Scientist: The target is an HTH hxlR-type domain-containing protein from Actinomycetes: MAGRGDPVSTPCDPDPAVSADMVSGEDVEDGESDIEVCRQVLQILALIGDKWSVLVIGQLRDRTLRFSEMHRRVVGISQRMLTLTLRQLERDGLVTRTVYPSVPPRVDYALTELGATLLDSVSALAGWAKTHRREINRNRDRYDADHPPRKQASARPARTAGGR

The starting design is an 82-residue minibinder: SELLRRLSDVRAQILDAVAAAEPTDEAEQGRRAREFLRRYADETDDPEIARLLRRFLAETAGEPGLSMSEMFERLERMARAQ

Here is the predicted structure of the unmutated complex.
Amino acid sequence: MAGRGDPVSTPCDPDPAVSADMVSGEDVEDGESDIEVCRQVLQILALIGDKWSVLVIGQLRDRTLRFSEMHRRVVGISQRMLTLTLRQLERDGLVTRTVYPSVPPRVDYALTELGATLLDSVSALAGWAKTHRREINRNRDRYDADHPPRKQASARPARTAGGR
Amino acid sequence: SELLRRLSDVRAQILDAVAAAEPTDEAEQGRRAREFLRRYADETDDPEIARLLRRFLAETAGEPGLSMSEMFERLERMARAQ
């Protein structure tokens, strides 16, 4: 994410009441519009929706990892995707990258203080999801029974356990 | 299986070395990984790994554009065939 805003057609619509709800509890600096602050907040919240960013941050809880250790721990991530994810997290100030001039050279990754606070928030949301997952699944099953998908077979996951 | 584990150790060393280097594109990473494997084959005390790597390098000499992931997929297949 190169710092460009994603769509603002969701909770950050220009309706002032909706925008104020998204930024409530924090002061808006002089000269900033509610829409601009709301868009910035949604851009940051998009990190929570990025599967790889959340998984990488989680692996760094209370530890420092080399690249190869991270790659092994985040099952299914490609080397390219891990590189991109770590660069994004470093750019956002959530992860620190330290290069040690050894032979061969080594790079270590760790959470910043800011990154650790984000992990706390992600963990709270994950806790909510864990608590409610069965109810949500039951609701989905009821909905799907009433609204059967036309292409259910084509919607099955493409991956199998040994087939990556 | 023991050969695959030792190959996994080689992969980890390359991943760490590439991650420590200046960022570059996928094609250059493939070239650097190939050069690492060449040096590793010459320097390792593990003759089974050395033979595997030398065979890989010979069989892929006409394929200079392999990515690092493609290289290790091929090496893993070759190791399983033994």
């Amino acid at each position: 994410m190169a710092g460009r805003g994603d769509p603002v057609s969701t909770p950050c619509d220009p309706d002032p009441a909706v925008s104020a709800d998204m930024v409530s509890g924090e002061d808006v600096e002089d000269g900033e519009s509610d829409i601009e602050v709301c868009r910035q907040v949604l851009q940051i919240l998009a990190l929570i929706g990025d599967k790889w960013s959340v998984l990488v941050i989680g692996q760094l809880r209370d530890r420092t990892l080399r690249f190869s250790e991270m790659h092994r721990r985040v099952v299914g991530i490609s080397q390219r995707m891990l590189t991109l994810t770590l660069r994004q997290l470093e750019r956002d100030g959530l992860v620190t990258r330290t290069v040690y001039p050894s032979v061969p050279p080594r790079v270590d990754y760790a959470l910043t203080e800011l990154g650790a606070t984000l992990l706390d928030s992600v963990s709270a949301l994950a806790g909510w999801a864990k608590t409610h997952r069965r109810e949500i699944n039951r609701n989905r099953d009821r909905y799907d029974a009433d609204h059967p998908p036309r292409k259910q077979a084509s919607a099955r996951p493409a991956r199998t356990a040994g087939g990556r | 299986s023991e050969l695959l584990r030792r190959l996994s150790d080689v992969r980890a060393q390359i991943l760490d070395a590439v991650a420590a280097a200046e960022p570059t594109d996928e094609a250059e990473q493939g070239r650097r990984a190939r050069e690492f494997l060449r040096r590793y084959a010459d320097e390792t005390d593990d003759p089974e790994i050395a033979r595997l790597l030398r065979r890989f390098l010979a069989e892929t000499a006409g394929e200079p554009g392999l990515s690092m992931s493609e290289m290790f997929e091929r090496l893993e297949r070759m190791a399983r065939a033994q």

How does it sit?

Colleague: The complexes are modeled, so every structure and binding outcome here is a prediction, not a measurement. Binder helix 1 makes most of the contacts. Its L15 lies against target F67, S68, H71 and Q79, while D16 forms a salt bridge with target R66 and hydrogen bonds to target S68. Binder A19 and A20 continue that face, and the following loop and helices 2 and 4 add contacts. This is our first template, the best design so far, against which each variant is compared.

Scientist: Does the binder substitution A12Q reduce its hold on the target?

Colleague: Yes, the predicted hold is greatly reduced. A12, in helix 1, only grazes target S68, and with glutamine the binder has no reliable placement. The longer side chain may fit poorly, but the contacts don't establish why.

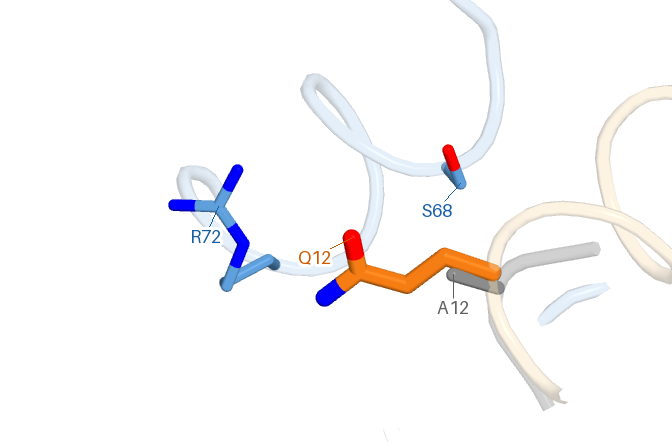
Binder A12Q near target S68 and R72, with the old side chain gray, the new one orange and target residues blue. Here and below, any dashes link polar atoms that lie close in one sampled model; the text goes by what most predictions agree on, which may be fewer bonds.

Scientist: Would I regret ordering E70Q?

Colleague: Not really; predicted binding is about the same. Neither side chain at this helix 4 position keeps contact with the target, so its charge seems to matter little. The template stays.

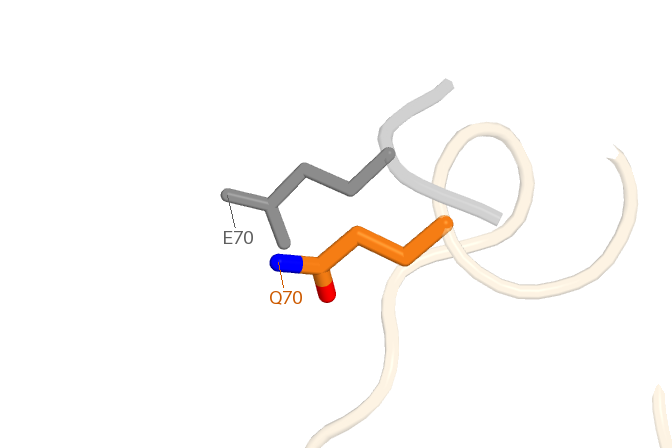
Binder E70Q, with no target residue close enough to draw.

Scientist: Does binding rise after A19S?

Colleague: No, it is predicted to fall sharply. A19 rests against target F67, and its backbone hydrogen bonds to target R97. Serine leaves no dependable pose, perhaps because burying a hydroxyl beside that aromatic ring is costly.

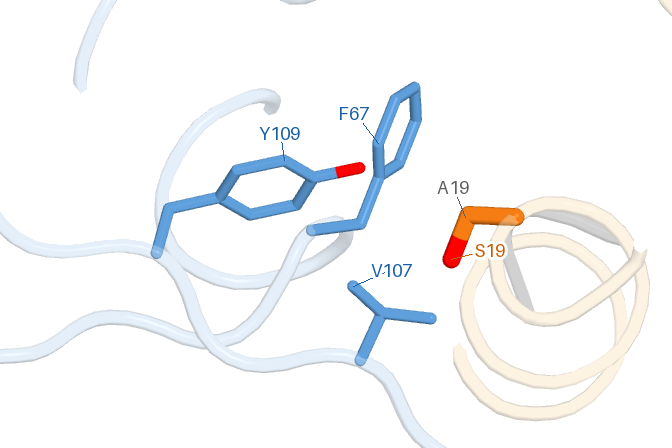
Binder A19S with target F67, V107 and Y109.

Scientist: What do R11L, L15Y and P23Q do together?

Colleague: They weaken predicted binding severely, leaving the pose uncertain. R11 in helix 1 has no lasting contact, while P23 in the loop touches target R87. Tyrosine may be too bulky for leucine's place by target F67 and H71, though the three effects can't be separated.

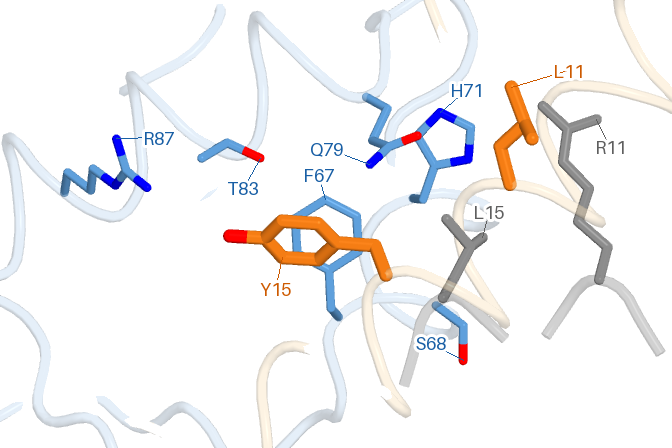
Binder L15Y and R11L with target F67, S68, H71 and Q79.

Scientist: Does L15K alone loosen the hold?

Colleague: Yes, the modeled hold is much weaker, and no convincing complex forms. Lysine probably puts a charge where leucine covers the nonpolar surface of target F67, and none of leucine's partners is acidic enough to compensate.

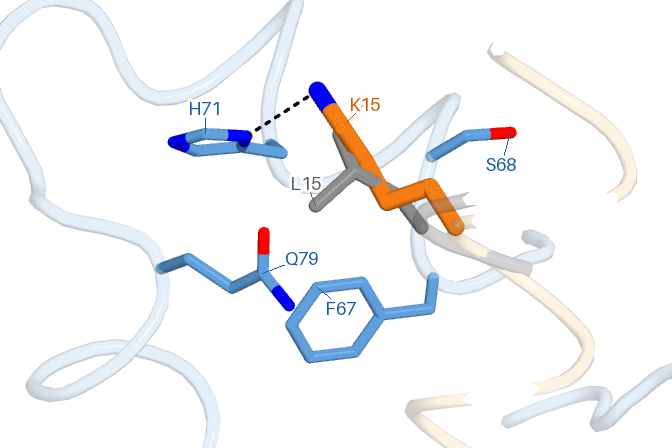
Binder L15K with target F67, S68, H71 and Q79.

Scientist: Is L15D with M68R an order I'd regret?

Colleague: Probably; predicted binding gets worse, with no reliable pose. Binder L15 and M68, the latter in helix 4, both touch target Q79. Charging two nonpolar contacts may make them harder to bury, but either substitution could be responsible.

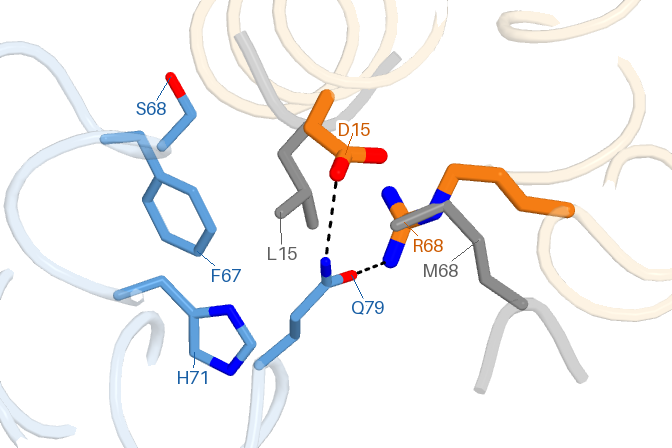
Binder L15D and M68R with target F67, S68, H71 and Q79.

Scientist: Tell me whether binding rises with A12T, A20L and P23D.

Colleague: No, computed binding falls steeply, and the binder's placement becomes unclear. In the template, A20 fits against target P105 and R106. Leucine could crowd that spot, though the substitutions near target S68 and R87 may contribute.

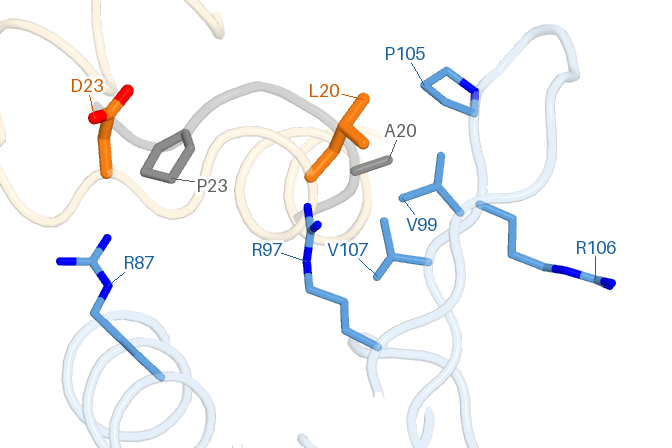
Binder A20L and P23D with target R87, R97, P105 and R106.

Scientist: What does A20G do to binding?

Colleague: It greatly weakens predicted binding, and no clear pose emerges. Glycine removes the methyl group that meets target P105 and R106. It also makes helices less stable, so both packing and shape may suffer.

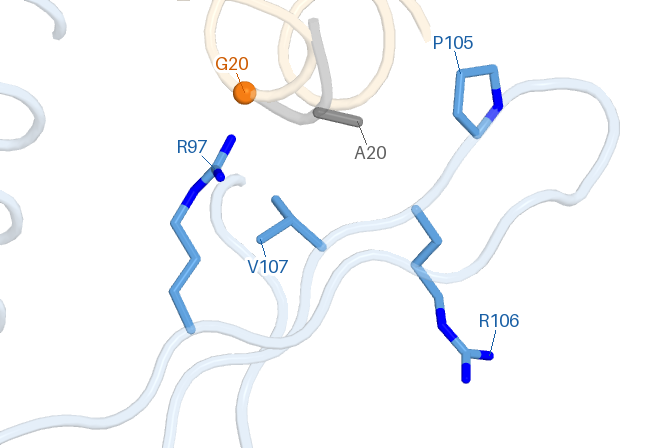
Binder A20G laid onto the template's pose, with target R97, P105, R106 and V107.

Scientist: Do A12D, P23V and S69D reduce the hold?

Colleague: No, the predicted hold becomes firmer, and this becomes the template. D12 meets target S68 and forms a salt bridge with target R72. Position 69 in helix 4, previously unengaged, now hydrogen bonds to the backbone of target Q79. V23 loses proline's contact with target R87, while binder E22 gains a salt bridge to target R97. Acids plausibly suit this arginine-rich surface, but the gain belongs to the trio.

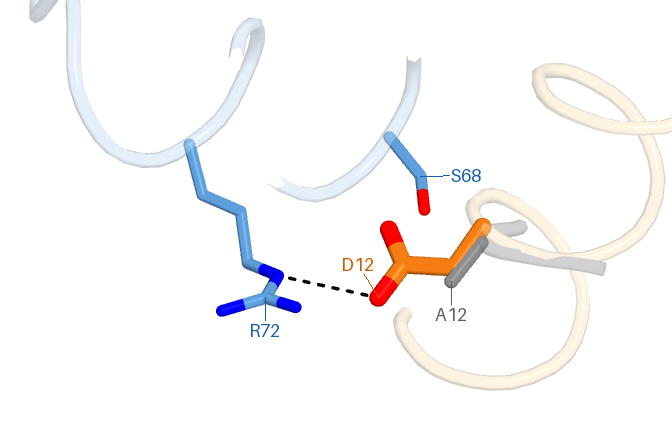
Binder A12D with target S68 and R72.

Scientist: Would I regret D12F on that template?

Colleague: Probably; binding is expected to worsen. Phenylalanine still touches target S68 but cannot pair with target R72, which suggests the charge is useful. Other contacts shift too, including loss of the bond from binder D69 to target Q79.

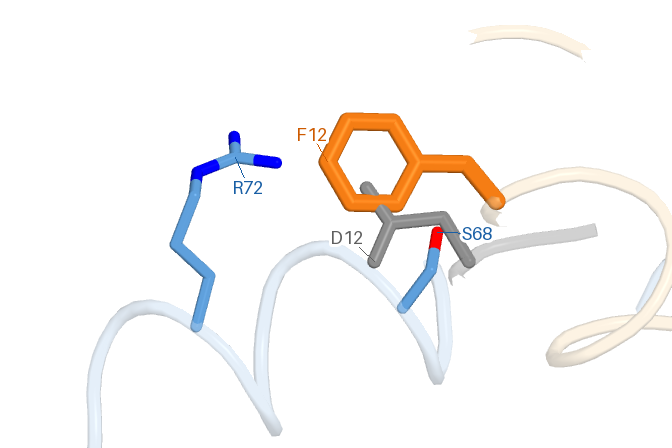
Binder D12F with target S68 and R72.

Scientist: Does binding go up after D12A, L15P and A19F?

Colleague: No, it drops heavily in the prediction, with no trustworthy pose. Alanine gives up the bridge to target R72, proline may distort helix 1, and phenylalanine may collide with target F67. Their individual shares are unknown.

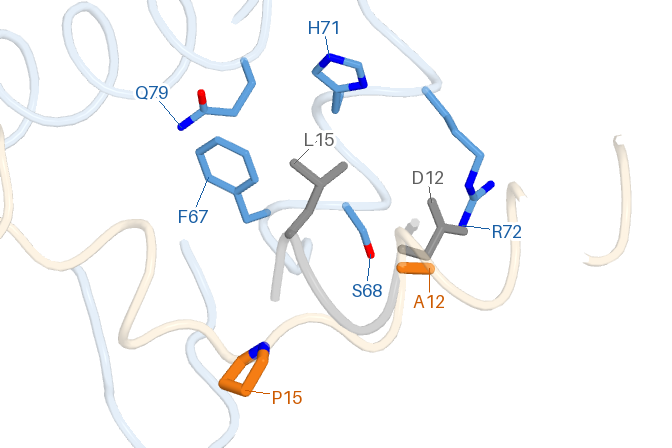
Binder L15P and D12A laid onto the template's pose, with target F67, S68, H71, R72 and Q79.

Scientist: What is the effect of L15T?

Colleague: Nothing notable; predicted binding holds steady. Threonine keeps contact with target F67 and S68 but loses H71 and Q79, while binder A17 gains a backbone hydrogen bond to target P105. A compact, uncharged replacement seems tolerable here. The template keeps leucine.

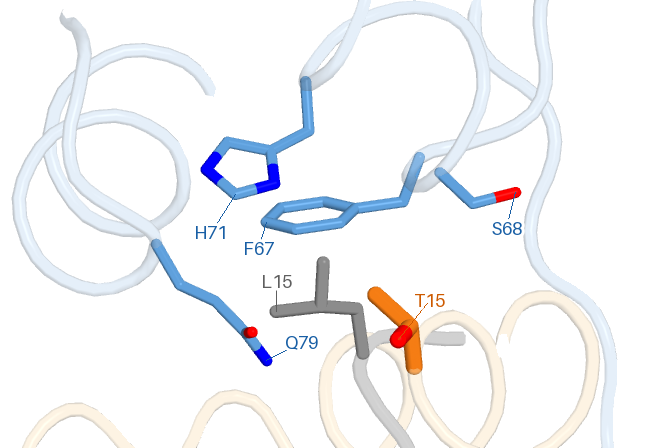
Binder L15T with target F67, S68, H71 and Q79.

Scientist: Does A20L by itself weaken the hold?

Colleague: Yes, the computed hold is far weaker. Leucine retains alanine's backbone bond to target R97 and its contacts with target P105 and V107, even adding V99. However, binder D16 loses packing against target S68, binder T24 loses it against target R87, and binder E26 loses its bridge to target R80. The extra bulk may shift the rest of the interface.

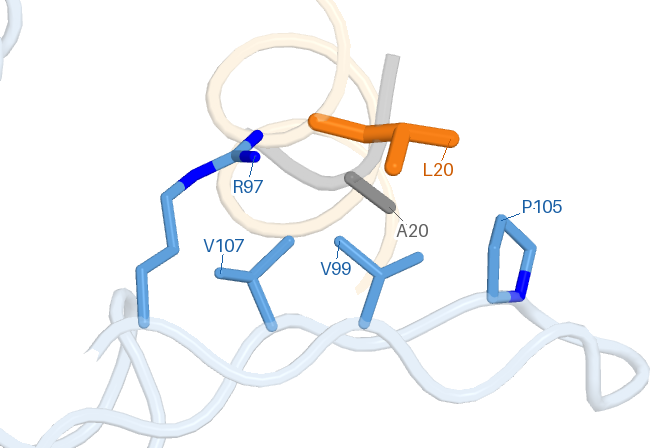
Binder A20L with target R97, V99, P105 and V107.

Scientist: Is Q29E something I'd regret ordering?

Colleague: No, it improves predicted binding and joins the template. This helix 2 residue keeps its hydrogen bond to target Q79 and adds a salt bridge with target R80, although binder E26 loses its own. Glutamate has nearly glutamine's shape, so the added charge is the likely benefit.

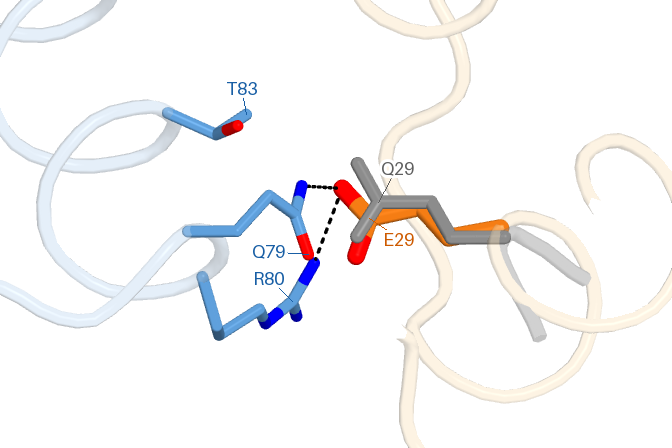
Binder Q29E with target Q79, R80 and T83.

Scientist: Do V23Q, E29L and M68N raise binding?

Colleague: No, modeled binding stays about level, and the template stands. L29 gives up both polar interactions, and Q23 loses a backbone bond to target R87. N68 adds a hydrogen bond to target Q79, and binder V18 and A19 gain packing, so gains may offset losses.

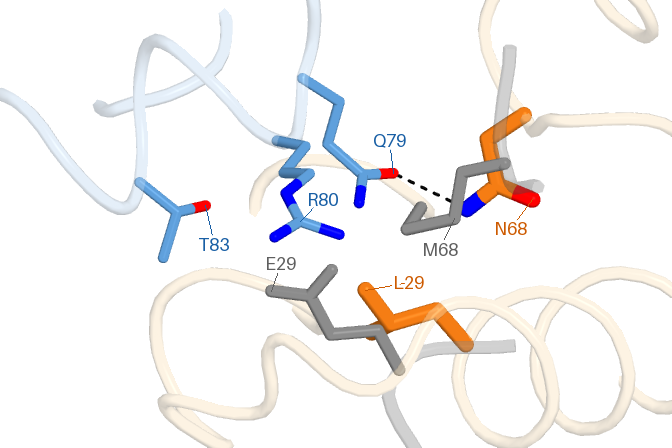
Binder E29L and M68N with target Q79, R80 and T83.

Scientist: What do V23P and M68V do?

Colleague: They strengthen predicted binding, and both enter the template. The restored proline only brushes target R87, and valine touches target Q79 as methionine does. Hydrogen bonds appear from the backbones of binder A21 and T24 to target R97 and R87, respectively, and from binder D69 to the backbone of target R80, while some loop contacts go. A stiffer loop or a smaller helix 4 residue could improve the seating; neither is isolated.

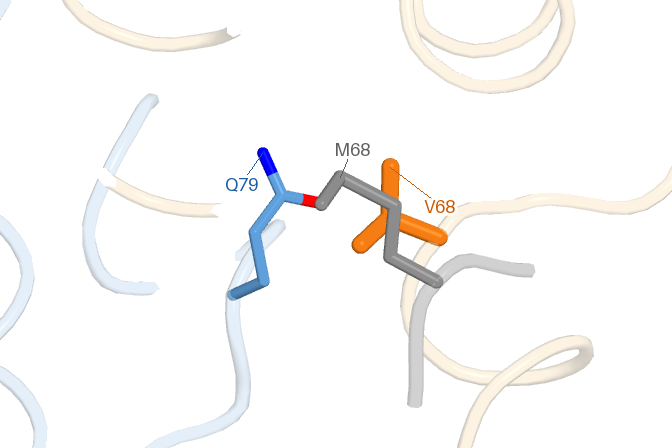
Binder M68V with target Q79.

Scientist: Do D16E, A20Q and E26H reduce the hold?

Colleague: Yes, the predicted hold is drastically reduced, with no settled pose. Lengthening D16 may disturb its bonds to target R66 and S68, glutamine may crowd target P105 and V107, and histidine removes a helix 2 acid beside target R80. Any of these could contribute.

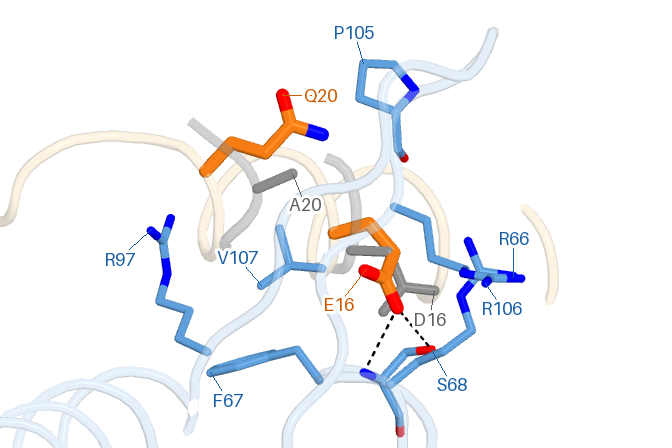
Binder D16E and A20Q with target R66, S68, R97, P105 and V107.

Scientist: Would I regret combining D12P, D16N and E29K?

Colleague: Probably; predicted binding gets far worse. The binder adopts a different pose, in which none of the three positions keeps a contact. Losing their salt bridges to target R72, R66 and R87, the current partner of E29, is a plausible cause, and proline may also strain helix 1.

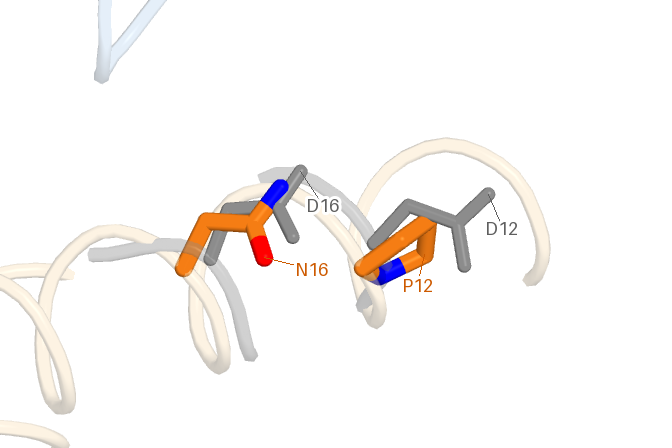
Binder D16N and D12P, with the old binder laid onto the new pose and no target residue close enough to draw.

Scientist: Which design ranks best overall?

Colleague: The one carrying A12D, Q29E, M68V and S69D, with proline back at 23. Its predicted binding is far better than the start's, and its interface is modeled with confidence: SELLRRLSDVRDQILDAVAAAEPTDEAEEGRRAREFLRRYADETDDPEIARLLRRFLAETAGEPGLSVDEMFERLERMARAQ

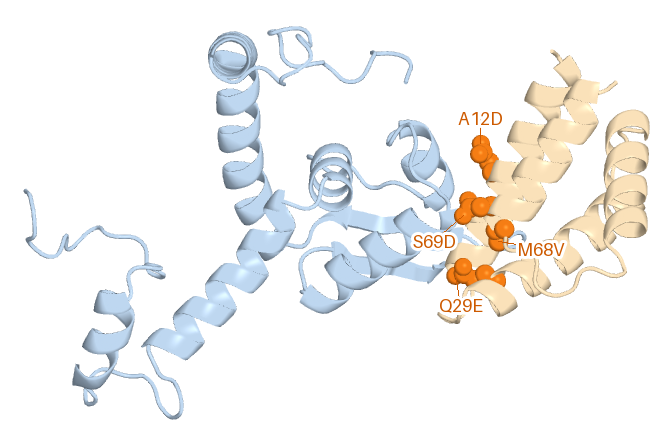
The final complex, with the target pale blue, the binder pale orange and side chains that differ from the start as orange spheres.

Scientist: So what does this target want from a binder?

Colleague: The predictions favor a closely fitting helix 1 with acids placed to meet the target's arginines. Binder position 15 suits leucine against target F67 and tolerates threonine. Positions 19 and 20 favor alanine, with their backbones bonding to target R97. Aspartate at 12 pairs with target R72, and aspartate at 16 with target R66 and S68, though no variant changes D16 alone. Beyond that helix, glutamate at 29 is favored near target Q79, R80 and R87, while the support for binder P23, V68 and D69 comes from combinations.

The predictions argue against lysine at 15, serine at 19, glycine or leucine at 20, glutamine or phenylalanine at 12, and stripping several interface acids at once.